Designing an antibody Fv against a Bacillus DUF2188 domain

The site on this DUF2188 domain-containing protein from Bacillus mixes two kinds of chemistry. Acidic and basic side chains lie among valines, isoleucine and leucine, where beta strands meet a helix. A binder has to cover nonpolar surface without stranding the neighbouring charges and backbone groups away from water or a partner. All structures and binding effects described here are computed rather than measured, and they may be mistaken.

Target sequence: MIKEYAVVPNKDENLWLVKLEDAAPAAQFGSRTAAVEEAEKMAKENKPSKVTVMDDNHEVIDEKLFQ

Starting Fv: VH: EVQLVESGGGLVQPGGSLRLSCAASGFTFSDYYMNWVRQAPGKGLEWVGEIKNKENGGTTHYAESVKGRFTISRDDSKNSLYLQMNSLKTEDTAVYYCARGRSLNTADGDDDDAEQPWGQGTTVTVSS VL: DIVMTQTPLSLSVTPGQPASISCKSSQSLLSAFGKTRLNWVLQKPGQSPQRLIYEVSNRASGVPDRFSGSGSGTDFTLKISRVEAEDVGVYYCMQNLRRFTFGQGTKLEIK

Numbering is sequential along each chain rather than by an antibody scheme. Binder residues carry HC or LC for the heavy or light chain, and unlabelled residues are the target's.

At the start, LC F33 in CDR-L1 lies against V36 and E40 of the helix and V51, V53, D62, E63 and K64 of the strands. LC A32 touches V53 and D62, and its backbone hydrogen-bonds to D62. HC Y33 hydrogen-bonds to E63 and HC N56 to K50, while in CDR-H3, HC R102 pairs with D62 and HC L104 rests on E63. Each variant is built from and compared with the incumbent, the best design so far.

HC E55->A / HC R102->L / HC D108->F / LC A32->S gives a large predicted loss. It removes a possible repulsion between HC E55 and E4, but also gives up the salt bridge to D62 and puts a hydroxyl beside nonpolar V53. The variant cannot be placed reliably on the target, and the blame cannot be divided among the changes.

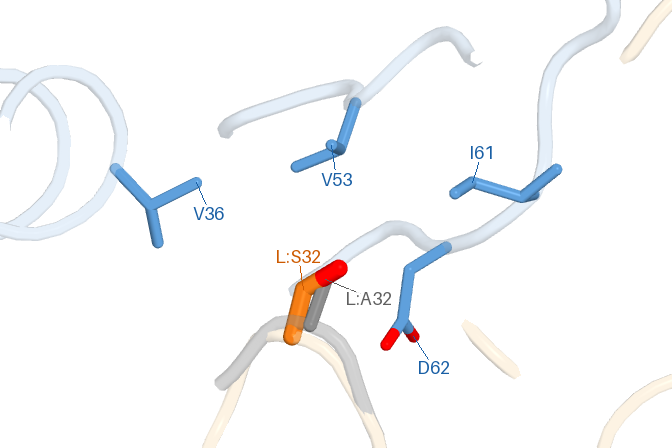
LC A32->S near V36, V53, I61 and D62, with the old side chain gray, the new one orange and target residues blue. In every panel, a dashed line is a polar contact in that particular model; the discussion ignores those that don't recur across predictions.

With HC E55->D / HC L104->Y / HC D108->E / LC S31->R, computed binding goes down. HC Y104 reaches K50 and hydrogen-bonds to E63, and LC R31, replacing a serine that only grazes D62, forms a salt bridge there and bonds to the E63 backbone. However, LC F33 loses its contact with E40. The new polar interactions may not repay the cost of shedding water and disturbing that packing.

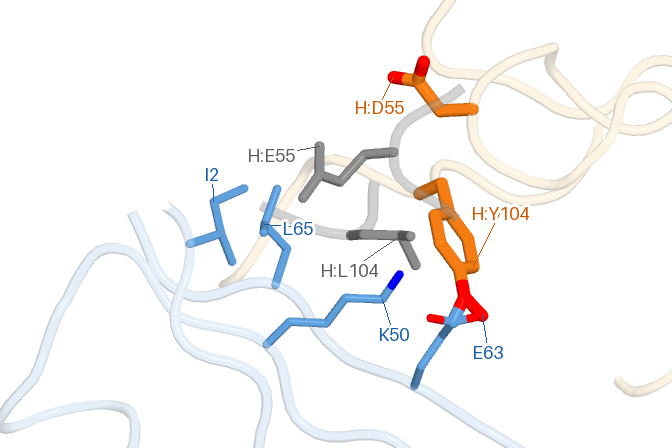
HC L104->Y / HC E55->D, with target I2, K50, E63 and L65.

LC S31->Y is predicted to be strongly deleterious. The serine sits at the edge of D62, and with tyrosine no dependable pose emerges. A rigid ring may be too bulky this close to the strand.

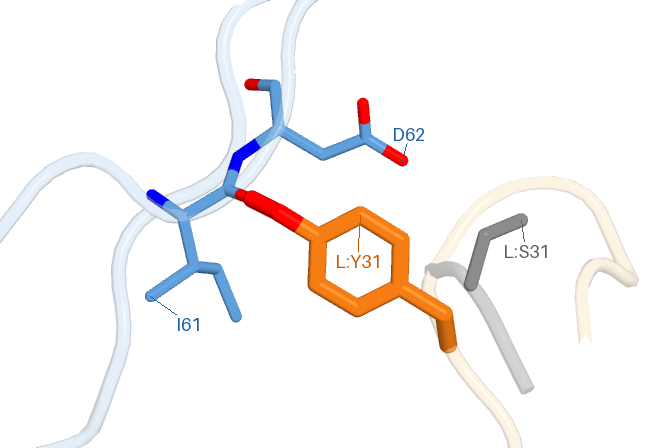
LC S31->Y beside target I61 and D62.

HC T106->I is expected to reduce affinity. This CDR-H3 threonine only brushes L65, and the variant's binding geometry is uncertain. So faint a contact does not explain the cost of trading a hydroxyl for more hydrocarbon.

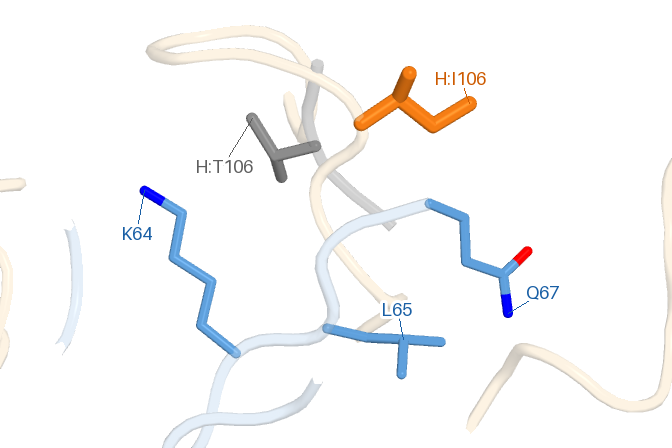
HC T106->I laid onto the incumbent's pose, near target K64, L65 and Q67.

For LC F33->L, computed binding goes down sharply. The phenylalanine spans helix and strands, whereas the leucine variant finds no convincing way to sit. Hydrophobicity alone seems insufficient, and the ring's breadth and flatness probably matter.

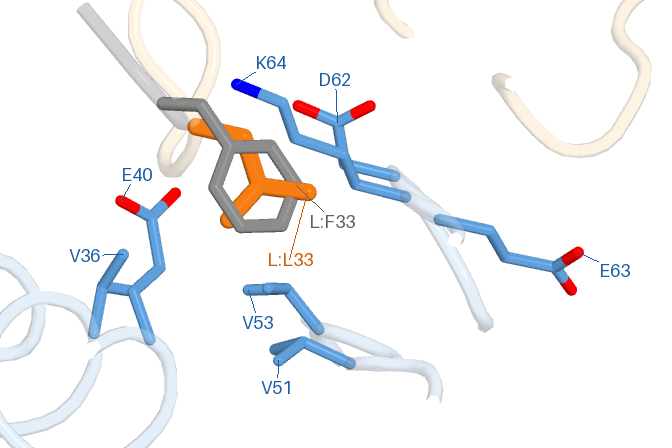
LC F33->L among target V36, E40, V51, V53 and D62 to K64.

HC R102->N is predicted to be neutral. The salt bridge to D62 disappears and the asparagine makes no lasting contact, but HC D108 picks up a salt bridge to K64. One ion pair may be standing in for the other. The starting design remains the incumbent.

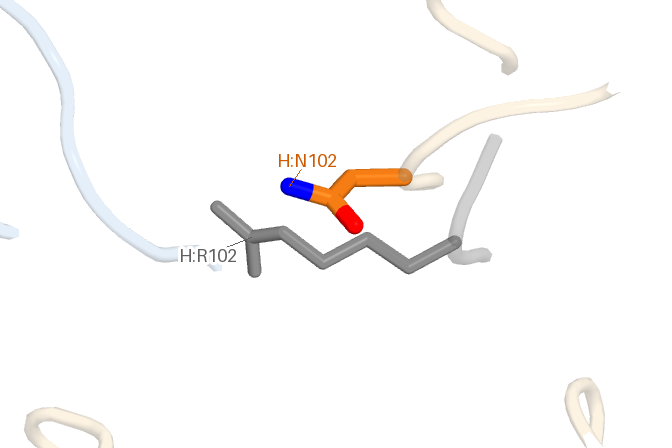
HC R102->N, with the old binder laid onto the new pose and no target residue close enough to draw.

HC E55->A / HC L104->I / LC S31->Q / LC A32->I brings a large predicted gain and becomes the incumbent. LC I32 keeps the alanine's contacts and extends to V36 and I61, plausibly filling nonpolar space that a methyl group leaves open. LC Q31 hydrogen-bonds to D62 and the I61 backbone. HC I104 touches K64 as well as E63, and HC A55 removes the acid near E4.

The surroundings adjust too. HC K52 pairs with E59, and HC N105 bonds to D62 and, backbone to backbone, to E63, while HC R102 loses its salt bridge. This variant alone cannot tell us which change matters most.

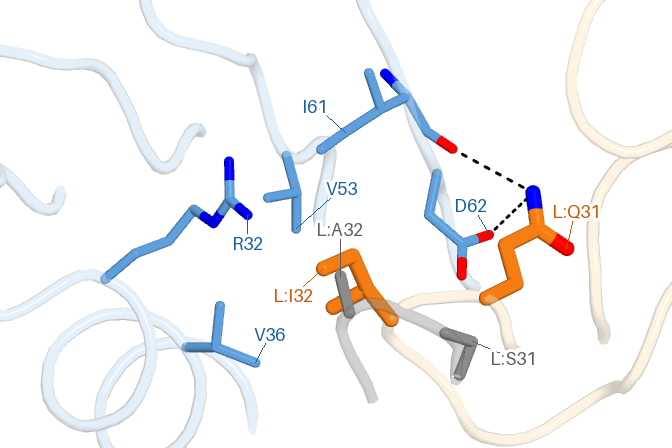
LC A32->I / LC S31->Q, with target R32, V36, V53, I61 and D62.

LC Q31->N is expected to reduce affinity greatly. The amide is retained on a side chain one methylene shorter, which may leave it unable to reach D62 and the I61 backbone as glutamine does. The modelled complex is too uncertain to confirm this.

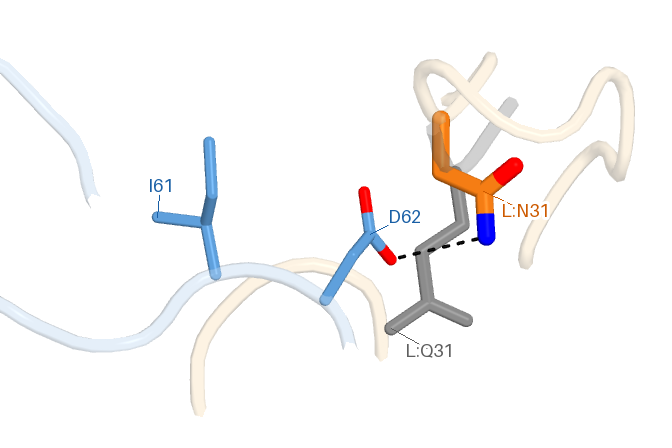
LC Q31->N beside target I61 and D62.

HC F29->L / HC I104->L / LC Q31->S / LC I32->A produces a predicted loss. LC A32 no longer reaches V36 or I61, LC S31 lacks the glutamine's hydrogen bonds, and HC L104 only skims E63 and L65. The pose shifts, breaking the bonds from HC K52 to E59 and from HC N105 to D62 and E63. HC position 29 has no stable contact with either side chain.

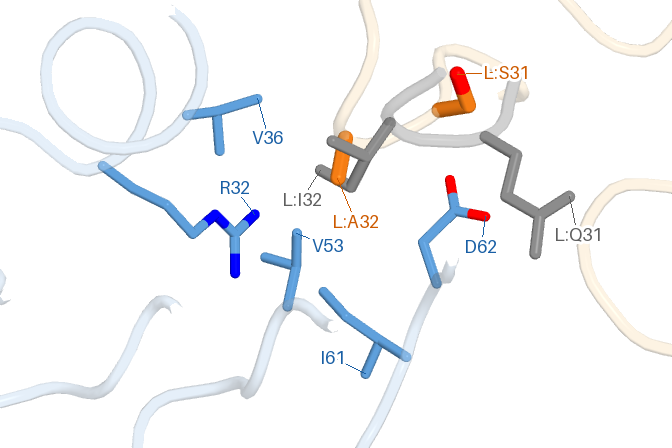
LC I32->A / LC Q31->S, with target R32, V36, V53, I61 and D62.

On its own, LC I32->A is predicted to be strongly deleterious. The backbone bond to D62 survives, but packing against V36 and I61 goes, and CDR-H3 rearranges its contacts. This isolates the isoleucine side chain as an important contributor. The previous variant includes the same change with a milder predicted loss, so the effects do not appear simply to add.

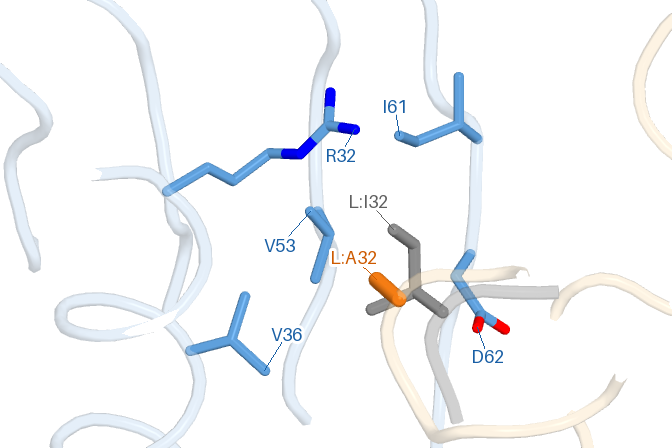
LC I32->A facing target R32, V36, V53, I61 and D62.

Computed binding goes down with LC Q31->S alone. Serine still hydrogen-bonds to D62 but misses the I61 backbone. The bonds from HC N56 to E63 and HC N105 to D62 also lapse, although LC R37 gains a salt bridge to D62. In this background, glutamine seems to help hold the wider polar network together.

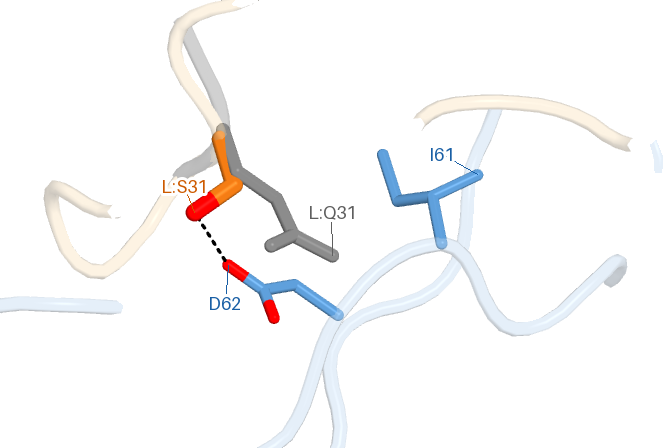
LC Q31->S beside target I61 and D62.

HC I104->L / HC T106->I / LC Q31->S / LC I32->V gives a large predicted loss. LC V32 touches the same residues as isoleucine but loses the backbone bond to D62, and HC L104 lets go of K64. HC N56 and HC N105 lose hydrogen bonds to the strand. Salt bridges appear from HC R102 to D62 and HC D108 to K64, apparently without making up the difference.

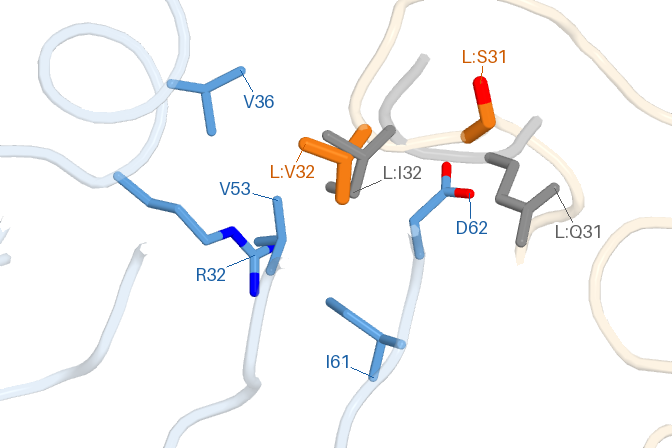
LC I32->V / LC Q31->S, with target R32, V36, V53, I61 and D62.

With LC F33->R, computed binding goes down steeply, and no trustworthy pose is found. Although the phenylalanine has acidic neighbours, it also covers V36, V51 and V53. A charged guanidinium is probably a poor substitute against those valines.

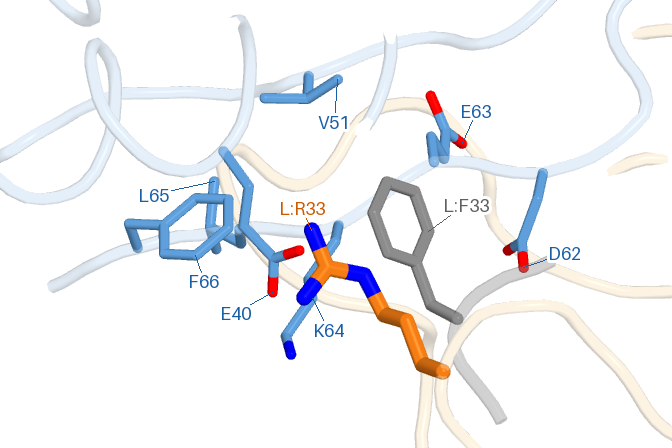
LC F33->R laid onto the incumbent's pose, near target E40, V51 and D62 to F66.

HC Y33->W / HC N53->M / LC Q31->S is expected to enhance affinity, and all three changes pass into the new incumbent. Where the CDR-H1 tyrosine only grazes V60, the larger indole lies against V60 and I61. HC M53 makes a marginal contact with E63, and HC R102 now bonds to the I61 backbone that LC Q31 has released. HC I104 loses K64, and HC N105 loses bonds to D62 and E63. Since LC Q31->S alone is a predicted loss, the benefit presumably comes from the heavy chain pair. The contacts point toward the tryptophan, but no variant isolates it.

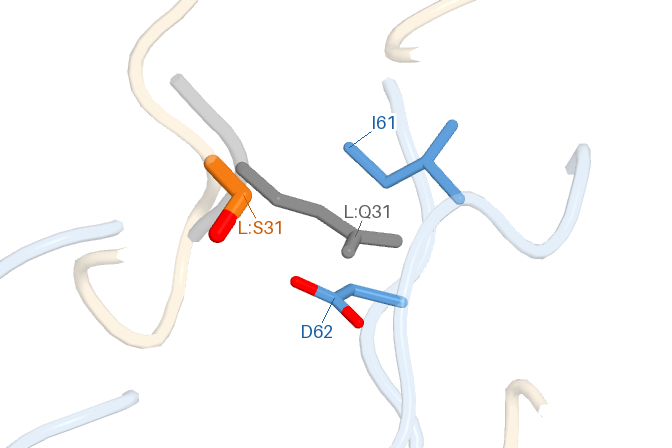
LC Q31->S, with target I61 and D62.

LC R37->L is predicted to be beneficial and is carried forward. Neither side chain holds a steady contact with the target in this comparison, so the effect is probably indirect, perhaps through how the neighbouring loops settle. HC I104 gains packing against K50, K64 and L65, while LC R98 loses a salt bridge to E59.

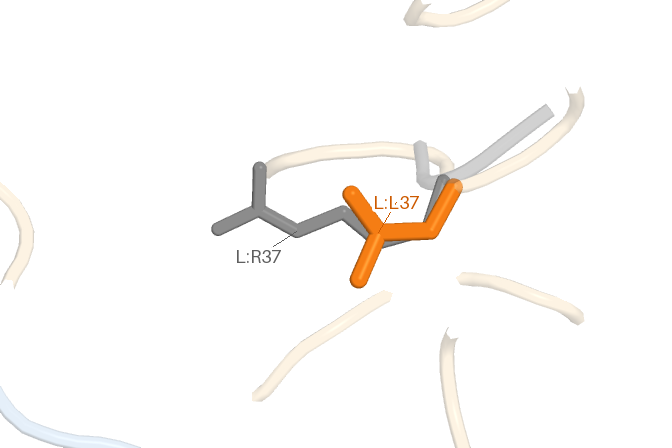
LC R37->L, with no target residue close enough to draw.

A large predicted loss follows HC W33->S / HC I104->L / HC T106->I / HC A114->Y. HC S33 gives up V60 and I61, HC L104 retains only E63, and HC K52 comes away from E59. HC positions 106 and 114 have little or no contact before or after. Lost packing at both ends of the strand is a likely cause.

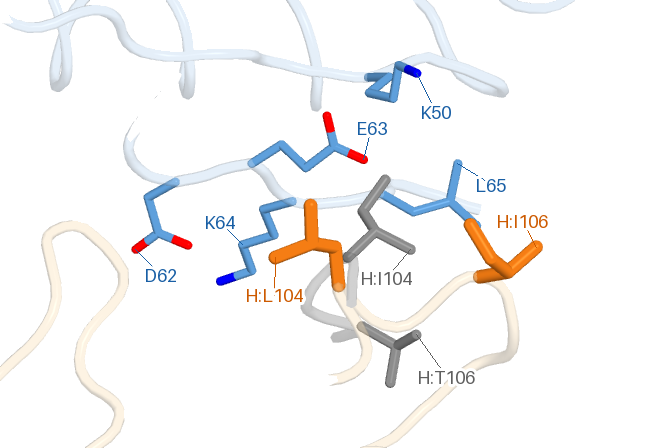
HC I104->L / HC T106->I, with target K50 and D62 to L65.

HC W33->Y / HC I104->L / LC I32->A / LC L37->W is expected to reduce affinity severely. HC Y33 bonds to E63 instead of covering V60 and I61, HC L104 loses K50 and K64, and LC A32 withdraws from target R32, V36 and I61. LC W37 makes no persistent contact. The pose shifts, and HC K52 switches from E59 to E63. The result agrees with the earlier cost of LC I32->A, though the other changes may contribute.

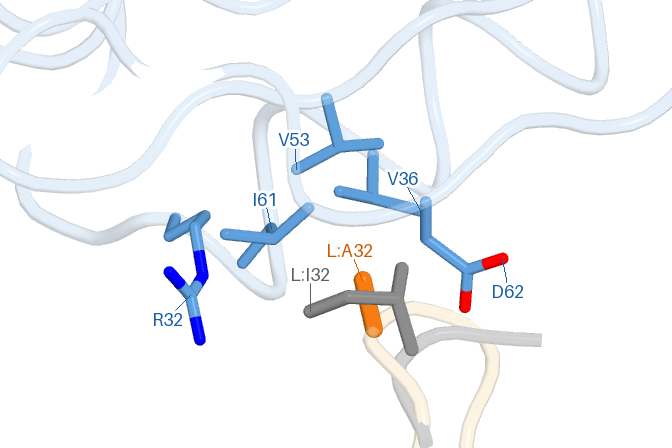
LC I32->A near target R32, V36, V53, I61 and D62.

The best design overall is the incumbent established by LC R37->L, with a large predicted gain over the start and a confidently modelled interface. It carries HC Y33->W / HC N53->M / HC E55->A / HC L104->I / LC A32->I / LC R37->L, with LC position 31 back at serine.

Final Fv: VH: EVQLVESGGGLVQPGGSLRLSCAASGFTFSDYWMNWVRQAPGKGLEWVGEIKMKANGGTTHYAESVKGRFTISRDDSKNSLYLQMNSLKTEDTAVYYCARGRSINTADGDDDDAEQPWGQGTTVTVSS VL: DIVMTQTPLSLSVTPGQPASISCKSSQSLLSIFGKTLLNWVLQKPGQSPQRLIYEVSNRASGVPDRFSGSGSGTDFTLKISRVEAEDVGVYYCMQNLRRFTFGQGTKLEIK

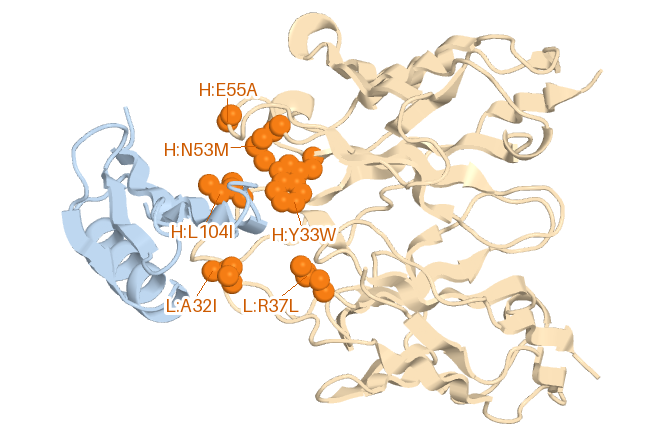
The whole final complex, with the target pale blue, the binder pale orange and side chains that differ from the start as orange spheres.

The predictions favor a binder that follows the target from E59 to L65 and sets nonpolar side chains between that stretch and the helix. The firmest evidence is for isoleucine at LC 32, reaching V36, V53 and I61, and phenylalanine at LC 33. Tryptophan at HC 33 over V60 and I61, and isoleucine at HC 104 across K50 and E63 to L65, are also favored, though only tested alongside other changes. Away from direct contact, leucine is preferred to arginine at LC 37.

Around this packing, the model supplies polar partners: HC K52 and LC R99 for E59, HC R102 and LC S31 for D62, HC N56 for E63, and the HC N105 backbone for the backbone of E63 and L65. At LC 31, glutamine beats serine in the one direct comparison, and serine is workable. The predictions argue against tyrosine or asparagine there, alanine at LC 32, leucine or arginine at LC 33, and isoleucine at HC 106. For all the charge on this surface, they also discourage giving up close packing or backbone hydrogen bonds for an extra salt bridge.